Designing a nanobody against a bacterial YjzC family protein

Target, a YjzC family protein: MPVFQKEKTMASKPVFRPGQEAPRSGQWEQIGPRGGRTGNERTVTRGEPLPPTPRPGMGYILVDPTKHGGRSK

Starting nanobody, numbered sequentially along the chain: QVQLVESGGGLVQPGGRLRLSCAASGFSDSYVFFQWYRQSPGTERELVAAINSNGRVIDYGDSVKGRFTISRDNAKTTVYLEMNSLKPEDTATYYCSALDSRPQYWGRGTQVTVSS

In silico complex, binder last:
Amino acid sequence: MPVFQKEKTMASKPVFRPGQEAPRSGQWEQIGPRGGRTGNERTVTRGEPLPPTPRPGMGYILVDPTKHGGRSK
Amino acid sequence: QVQLVESGGGLVQPGGRLRLSCAASGFSDSYVFFQWYRQSPGTERELVAAINSNGRVIDYGDSVKGRFTISRDNAKTTVYLEMNSLKPEDTATYYCSALDSRPQYWGRGTQVTVSS
């Protein structure tokens, strides 16, 4: 049986894959195949599928809305 | 059973034009994206273009914007990549790909070589 070590095996934030529906609206950061932060963000609306990534095997994490405070600061 | 078959690759001079086709079969209506990716020796596979199931273009790779156009023929389930103003840096194997909610499917690739 394949054991999907969900994208959650990295850090404290769950990792989503392209094509999965975003459970929350917000800024979604693309992360590398080994979990490296890229800083590249896409705006995705709740319920919309996360878009294809620049490289295969990349994922997405939701940028914490409190960290979005940079838009107002 | 999902199948993706690319065609249209070949040798072309810099500044030239080429059109790739991807014949897709076996897909359910649940897929969300078709894509072209490419890979040169010694590099990572990179996104070239993406189009969703209703024909809306989602994305182009930064290096190809304005030069390449992705499209699809819904009647024939064929996805195209029209490549204009080709450069030696575009030399790569081009892969058709389809993303259905979970698995990503890949074709075998077609070679594009841009050289004098």

All structures and effects on binding described here are computational predictions, not measurements.

1. The first variant changes binder phenylalanine 33 to isoleucine in CDR1 and leucine 99 to proline in CDR3. Phe33 rests against target Gly19, Pro49, Leu50, Pro51 and Pro52, and Leu99 against target Pro18 and Gly19. The result is a large predicted loss. No reliable bound arrangement emerges, so new contacts cannot be assigned. Removing the aromatic ring may spoil the packing, and proline may distort the loop. The starting sequence remains the working design.

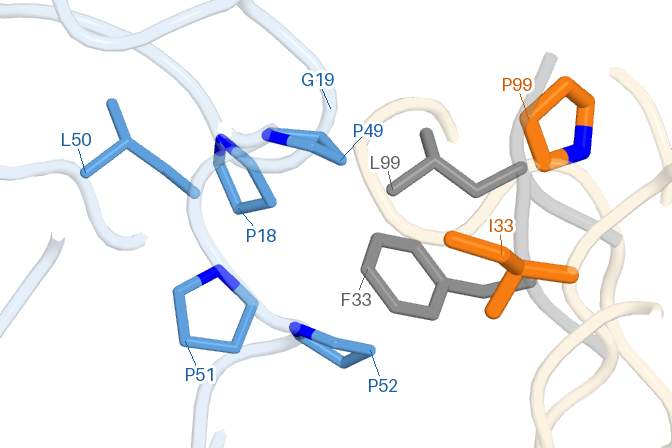
Phenylalanine 33 to isoleucine and leucine 99 to proline are overlaid on the earlier pose, with old side chains gray, new ones orange, and target Pro18, Gly19 and Pro49 through Pro52 blue. These views use one predicted model apiece and draw its polar contacts as dashes; the text counts only contacts that most of the models share.

2. In CDR3, this variant changes leucine 99 to aspartate and arginine 102 to glutamate. Leu99 covers target Pro18 and Gly19, while Arg102 only grazes target Arg17. A large predicted loss follows, and the binder cannot be placed with confidence. Although glutamate could complement Arg17, burying aspartate against a nonpolar patch probably costs more than that attraction could return.

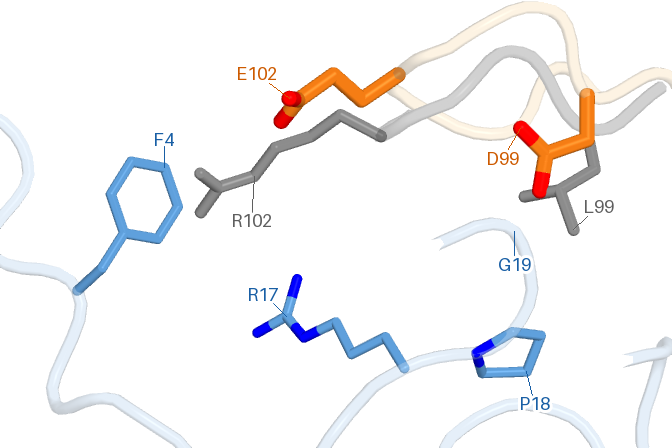
Leucine 99 to aspartate and arginine 102 to glutamate are overlaid on the earlier pose near target Phe4, Arg17, Pro18 and Gly19.

3. The binder changes are phenylalanine 33 to valine, glutamine 35 to isoleucine and leucine 99 to phenylalanine. Phe33 lies over target Gly19 and Pro49 through Pro52, Gln35 in CDR1 meets target Pro52, and Leu99 meets target Pro18 and Gly19. Together the changes give a predicted loss, with an uncertain binding geometry. All the new side chains are hydrophobic, which suggests that shape matters as well as nonpolar character.

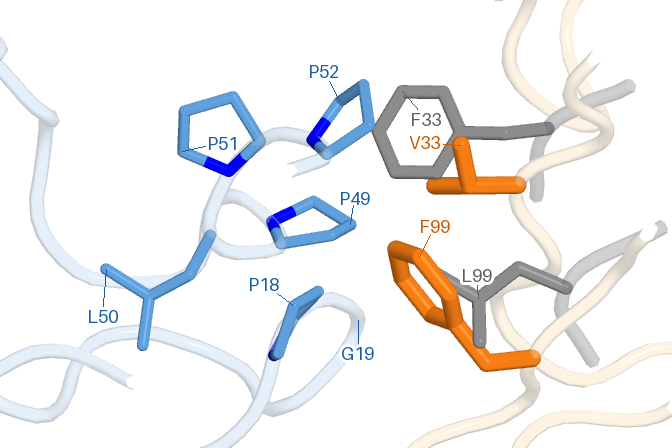
Leucine 99 to phenylalanine and phenylalanine 33 to valine appear with target Pro18, Gly19 and Pro49 through Pro52.

4. In CDR1, the change is tyrosine 31 to arginine. The tyrosine makes no lasting contact with the target. This brings a predicted gain, and Arg31 enters the working design. The arginine forms a salt bridge with target Glu21, hydrogen bonds to the backbone of target Gly47 and lies against target Pro49. Its long, positively charged side chain appears to reach partners that tyrosine leaves unused.

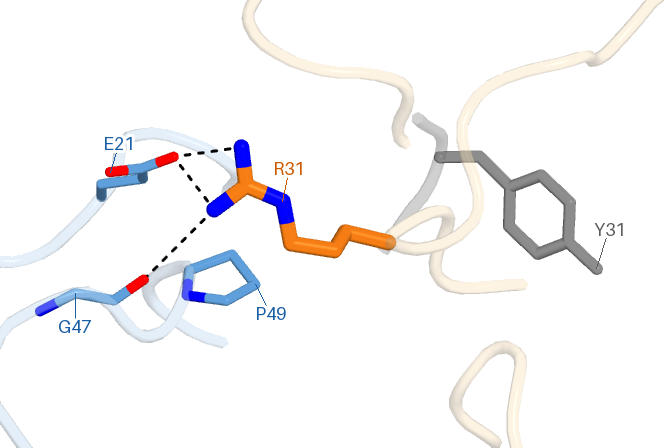
Tyrosine 31 to arginine is shown with target Glu21, Gly47 and Pro49, the old binder overlaid on the new pose.

5. Next come binder phenylalanine 33 to methionine, leucine 99 to tyrosine and serine 101 to lysine. In the working design, Phe33 covers target Pro49 through Pro52, Leu99 contacts target Pro18, Gly19 and Pro52, and Ser101 in CDR3 brushes target Gly19. The outcome is a predicted loss. Met33 retains only Pro52, Tyr99 gives up that proline, and Lys101 finds no stable partner. Binder Ile58 now leans on target Pro52, but apparently cannot make up for the thinner packing.

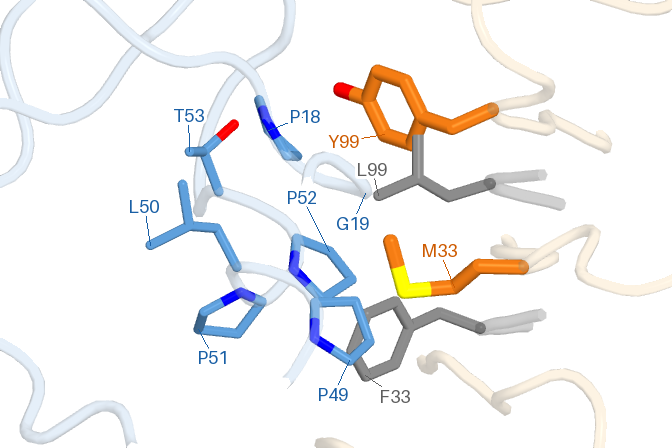
Phenylalanine 33 to methionine and leucine 99 to tyrosine appear with target Pro18, Gly19 and Pro49 through Thr53.

6. This variant changes only binder leucine 99 to methionine, where leucine sits against target Pro18, Gly19 and Pro52. The predicted loss is large, and no dependable model of the complex results. Methionine is hydrophobic and similar in size, but unbranched and more flexible. This site therefore seems to need leucine's particular shape.

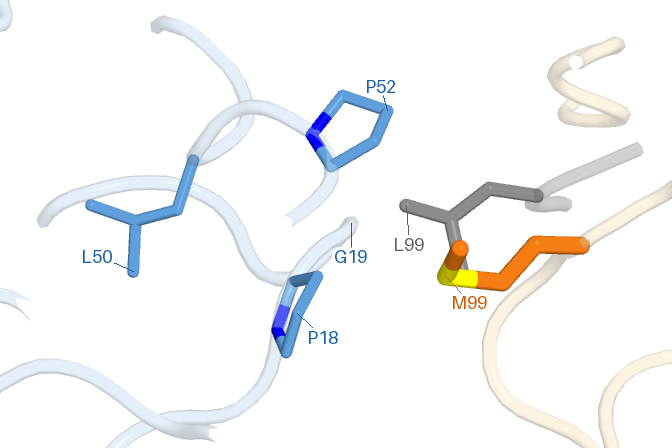
Leucine 99 to methionine is shown beside target Pro18, Gly19, Leu50 and Pro52.

7. Here the binder changes are glutamine 35 to valine and, in CDR3, aspartate 100 to threonine. Gln35 contacts target Pro52, whereas Asp100 has no consistent target partner. The pair yields a predicted gain, and both join Arg31 in the working design. Val35 keeps the Pro52 contact, and Thr100 lightly touches target Pro18 and Gly19. A nonpolar neighbour may suit the proline ring better, and removing a charge beside binder Leu99 may also help, but the effects cannot be separated.

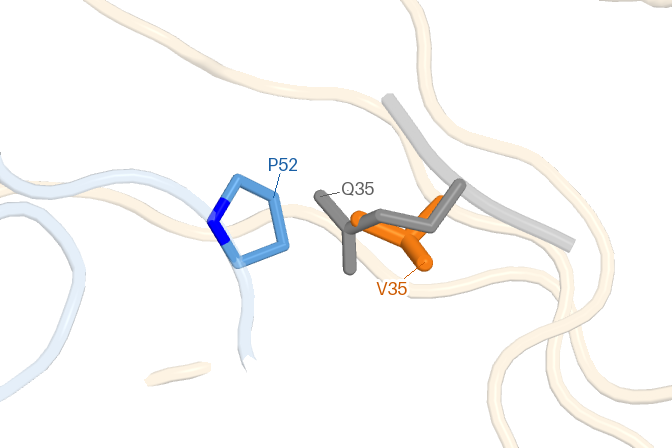
Glutamine 35 to valine is shown beside target Pro52.

8. This variant combines binder phenylalanine 33 to arginine, threonine 100 to serine and arginine 102 to lysine. Phe33 rests on target Pro49, Pro51 and Pro52, Thr100 skims target Pro18 and Gly19, and Arg102 lies near the similarly charged target Arg17. A predicted loss results. Arg33 keeps Pro49 and hydrogen bonds to the backbone of target Leu50, but leaves the other prolines. Ser100 grazes target Gly19 and Gln20, and Lys102 makes no lasting contact. Elsewhere in the binder, Ile58 picks up target Pro52, while Arg31 loses its bond to target Gly47 and Leu99 loses target Gly19. The new hydrogen bond probably cannot repay these disruptions.

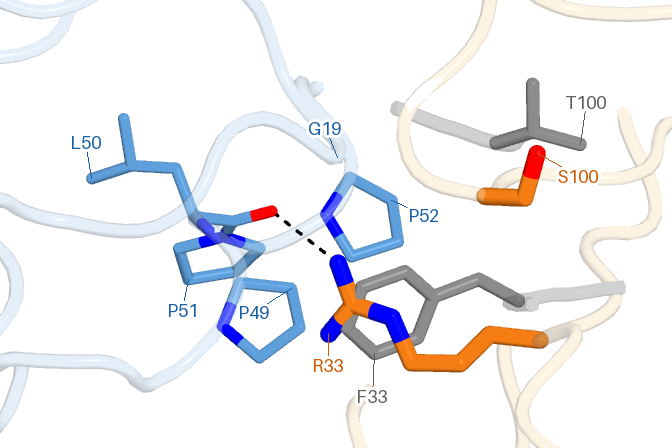
Phenylalanine 33 to arginine and threonine 100 to serine appear with target Gly19 and Pro49 through Pro52.

9. The binder changes are valine 35 to isoleucine, isoleucine 58 to valine in CDR2, and arginine 102 to tyrosine. Val35 meets target Pro52, Ile58 makes glancing contact with target Arg42, Pro51 and Pro52, and Arg102 sits near target Arg17. The variant shows a predicted gain and becomes the working design. Ile35 stays on Pro52, the backbone of Val58 hydrogen bonds to Arg42, and Tyr102 brushes Arg17. Fuller packing, the new bond and relief of charge repulsion could each contribute.

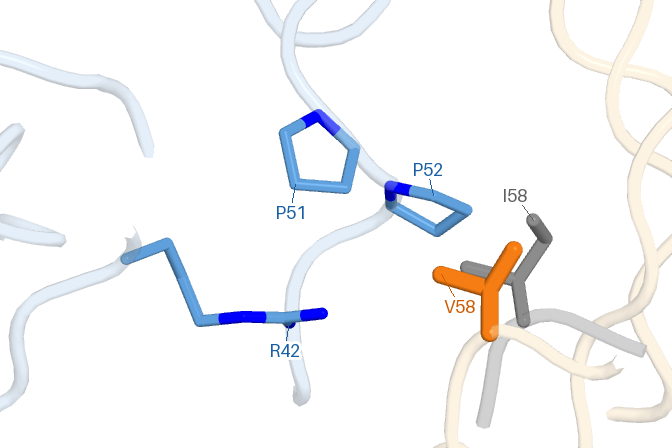
Isoleucine 58 to valine is shown with target Arg42, Pro51 and Pro52.

10. This variant changes binder valine 58 to isoleucine and serine 101 to leucine. Val58 bonds through its backbone to target Arg42, and Ser101 just reaches target Arg17, Gly19 and Gln20. The combination produces a predicted loss. Leu101 settles against Gln20, while Ile58 lacks the hydrogen bond and only skims target Pro51 and Pro52. The larger side chain at 58 may shift the backbone, though either change could be responsible for the loss.

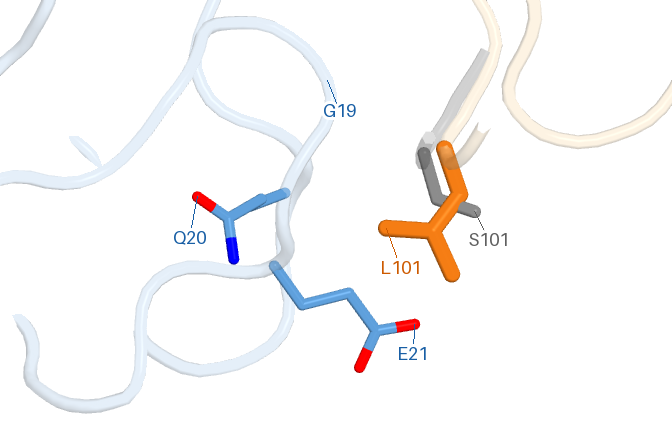
Serine 101 to leucine appears with target Gly19, Gln20 and Glu21.

11. Binder isoleucine 35 to valine now accompanies valine 58 to isoleucine and serine 101 to leucine. Ile35 rests on target Pro52, Val58 bonds to target Arg42, and Ser101 brushes target Arg17, Gly19 and Gln20. This time the predicted loss is large. Val35 still meets Pro52, and Ile58 and Leu101 behave as in variant 10. Since those variants differ only at position 35, isoleucine appears preferable there, perhaps because its extra carbon fills the space beside the proline.

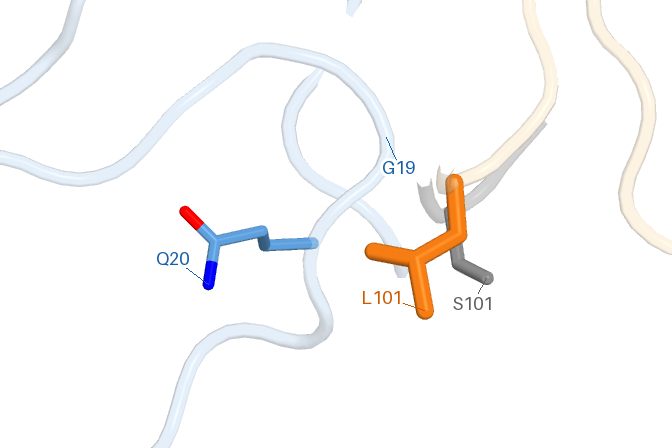
Serine 101 to leucine is shown beside target Gly19 and Gln20.

12. Binder serine 101 to leucine is made alone, replacing a small polar residue in light contact with target Arg17, Gly19 and Gln20. It gives a predicted loss. Leu101 merely grazes target Gly19, Gln20 and Glu21, a largely polar edge that probably offers little to a bulky hydrophobic group. This change could thus explain at least part of the losses in variants 10 and 11.

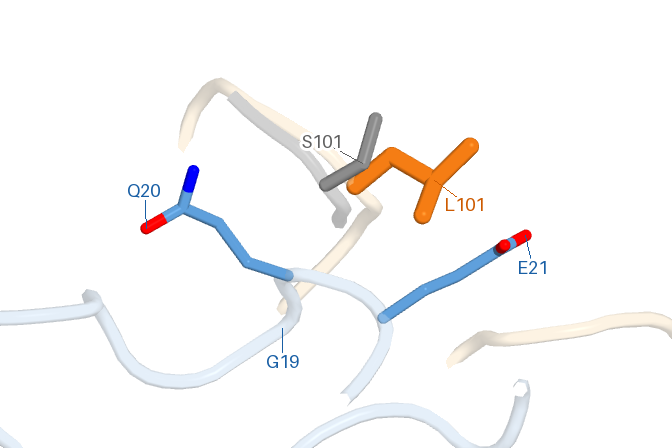
Serine 101 to leucine is drawn with target Gly19, Gln20 and Glu21.

13. The binder changes are valine 58 to tryptophan and leucine 99 to tyrosine. Val58 makes its backbone bond to target Arg42, and Leu99 fits against target Pro18, Gly19 and Pro52. A large predicted loss follows, leaving the binder's placement uncertain. Either aromatic ring might crowd a site suited to a smaller side chain.

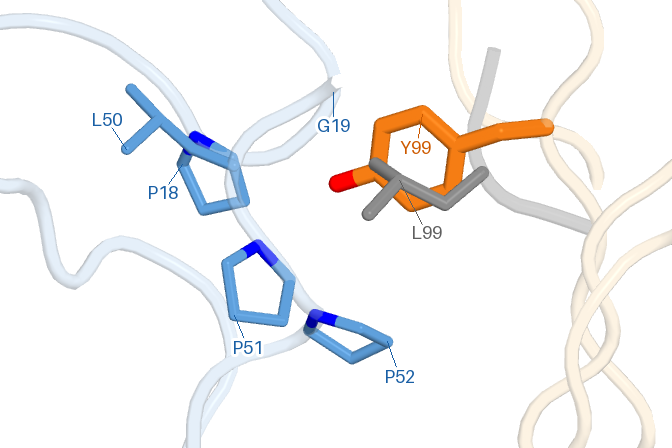
Leucine 99 to tyrosine is overlaid on the earlier pose near target Pro18, Gly19 and Leu50 through Pro52.

14. In CDR3, serine 101 to leucine is paired with tyrosine 102 to lysine. Both old residues lightly touch target Arg17, and Ser101 also brushes target Gly19 and Gln20. The result is a predicted loss. Leu101 skims target Gly19 through Glu21, and Lys102 has no stable partner. Packing also disappears between binder Glu44 and target Arg55, and between binder Ala50 and target Pro52. Because Leu101 is unfavorable alone, the lysine's share is unclear.

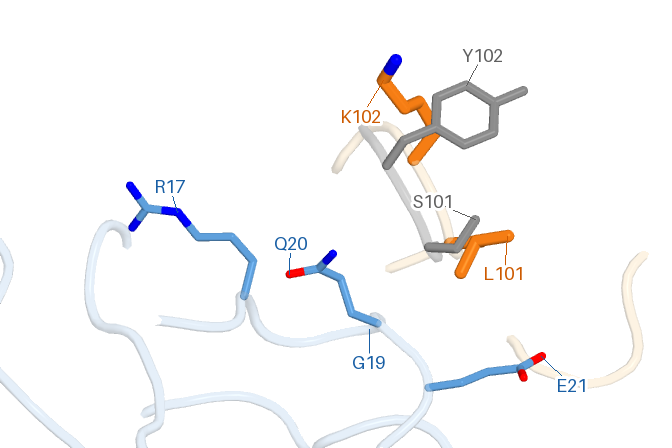
Serine 101 to leucine and tyrosine 102 to lysine appear with target Arg17, Gly19, Gln20 and Glu21.

15. This variant changes binder arginine 31 to tyrosine, isoleucine 35 to glutamine and leucine 99 to valine. Arg31 engages target Glu21, Gly47 and Pro49, Ile35 meets target Pro52, and Leu99 contacts target Pro18, Gly19 and Pro52. The predicted loss is large, with no trustworthy bound structure. Restoring the starting residues at 31 and 35 probably undoes earlier gains, and valine may be too short to replace leucine.

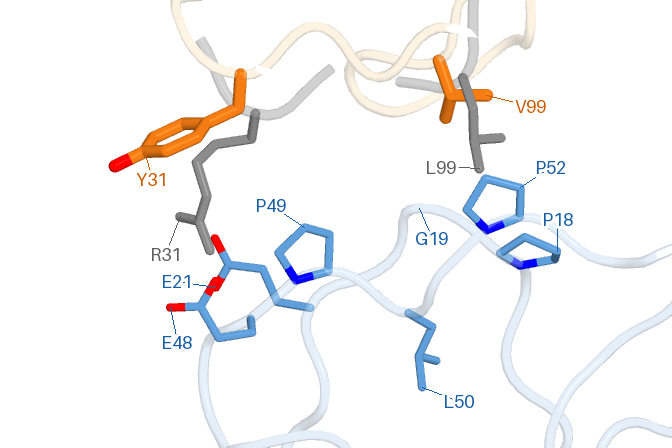
Arginine 31 to tyrosine and leucine 99 to valine are overlaid on the earlier pose near target Pro18, Gly19, Glu21, Pro49 and Pro52.

16. The CDR3 changes are leucine 99 to histidine, threonine 100 to glutamine and tyrosine 102 to methionine. Leu99 lies against target Pro18, Gly19 and Pro52, Thr100 grazes the first two, and Tyr102 brushes target Arg17. Together they cause a large predicted loss. His99 keeps the prolines but loses Gly19, Gln100 has no lasting contact, and Met102 rests on Arg17. The flat, more polar histidine is a plausible cause, given how other replacements for Leu99 fare.

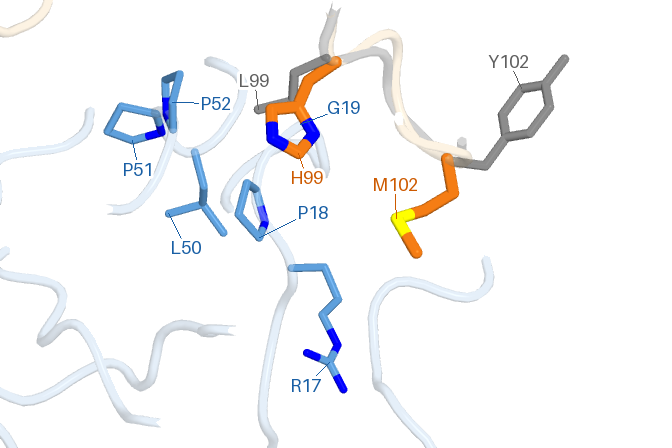
Leucine 99 to histidine and tyrosine 102 to methionine appear with target Arg17 through Gly19 and Leu50 through Pro52.

The best design overall is variant 9, with a large predicted gain over the start and a confidently modelled interface. It carries tyrosine 31 to arginine, glutamine 35 to isoleucine, isoleucine 58 to valine, aspartate 100 to threonine and arginine 102 to tyrosine.

Final nanobody: QVQLVESGGGLVQPGGRLRLSCAASGFSDSRVFFIWYRQSPGTERELVAAINSNGRVVDYGDSVKGRFTISRDNAKTTVYLEMNSLKPEDTATYYCSALTSYPQYWGRGTQVTVSS

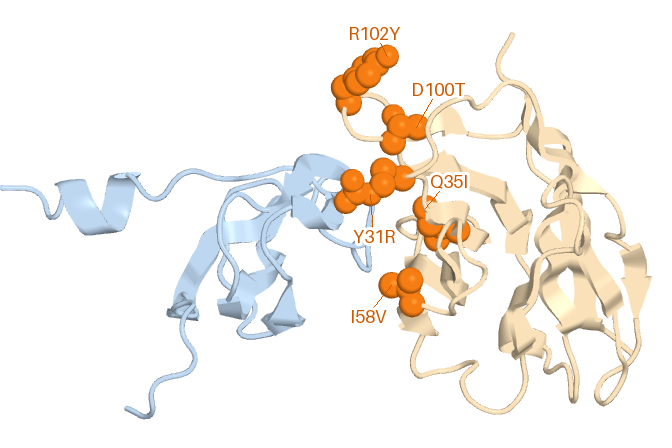
The final complex shows the target in pale blue and the binder in pale orange, with side chains that differ from the start as orange spheres.

The predictions favor closely fitted hydrophobic side chains over this target's prolines. Binder Phe33 spreads an aromatic ring across target Pro49 through Pro52, binder Ile35 and Ala50 meet Pro52, and binder Leu99 spans target Pro18, Gly19 and Pro52. Even methionine cannot stand in for Leu99. Every variant replacing Phe33 also shows a predicted loss, although none changes it alone.

Around this core, the predictions favor complementary polar groups. Binder Arg31 pairs with target Glu21 and the Gly47 backbone, while binder Asp59 and the Val58 backbone hold target Arg42. Framework residues Tyr37, Glu44, Arg45, Leu47 and Trp106 enclose target Pro52 through Pro56, including a salt bridge from Glu44 to target Arg55. These framework residues, like binder Ala50 and Asp59, are never varied, so their preferences remain untested.

At the CDR3 edge, the predictions favor small, polar Ser101 over leucine and, less certainly, uncharged Thr100 and Tyr102. They argue against replacing Leu99, removing the ring at binder position 33, shortening Ile35 and, more tentatively, placing a positive charge beside target Arg17.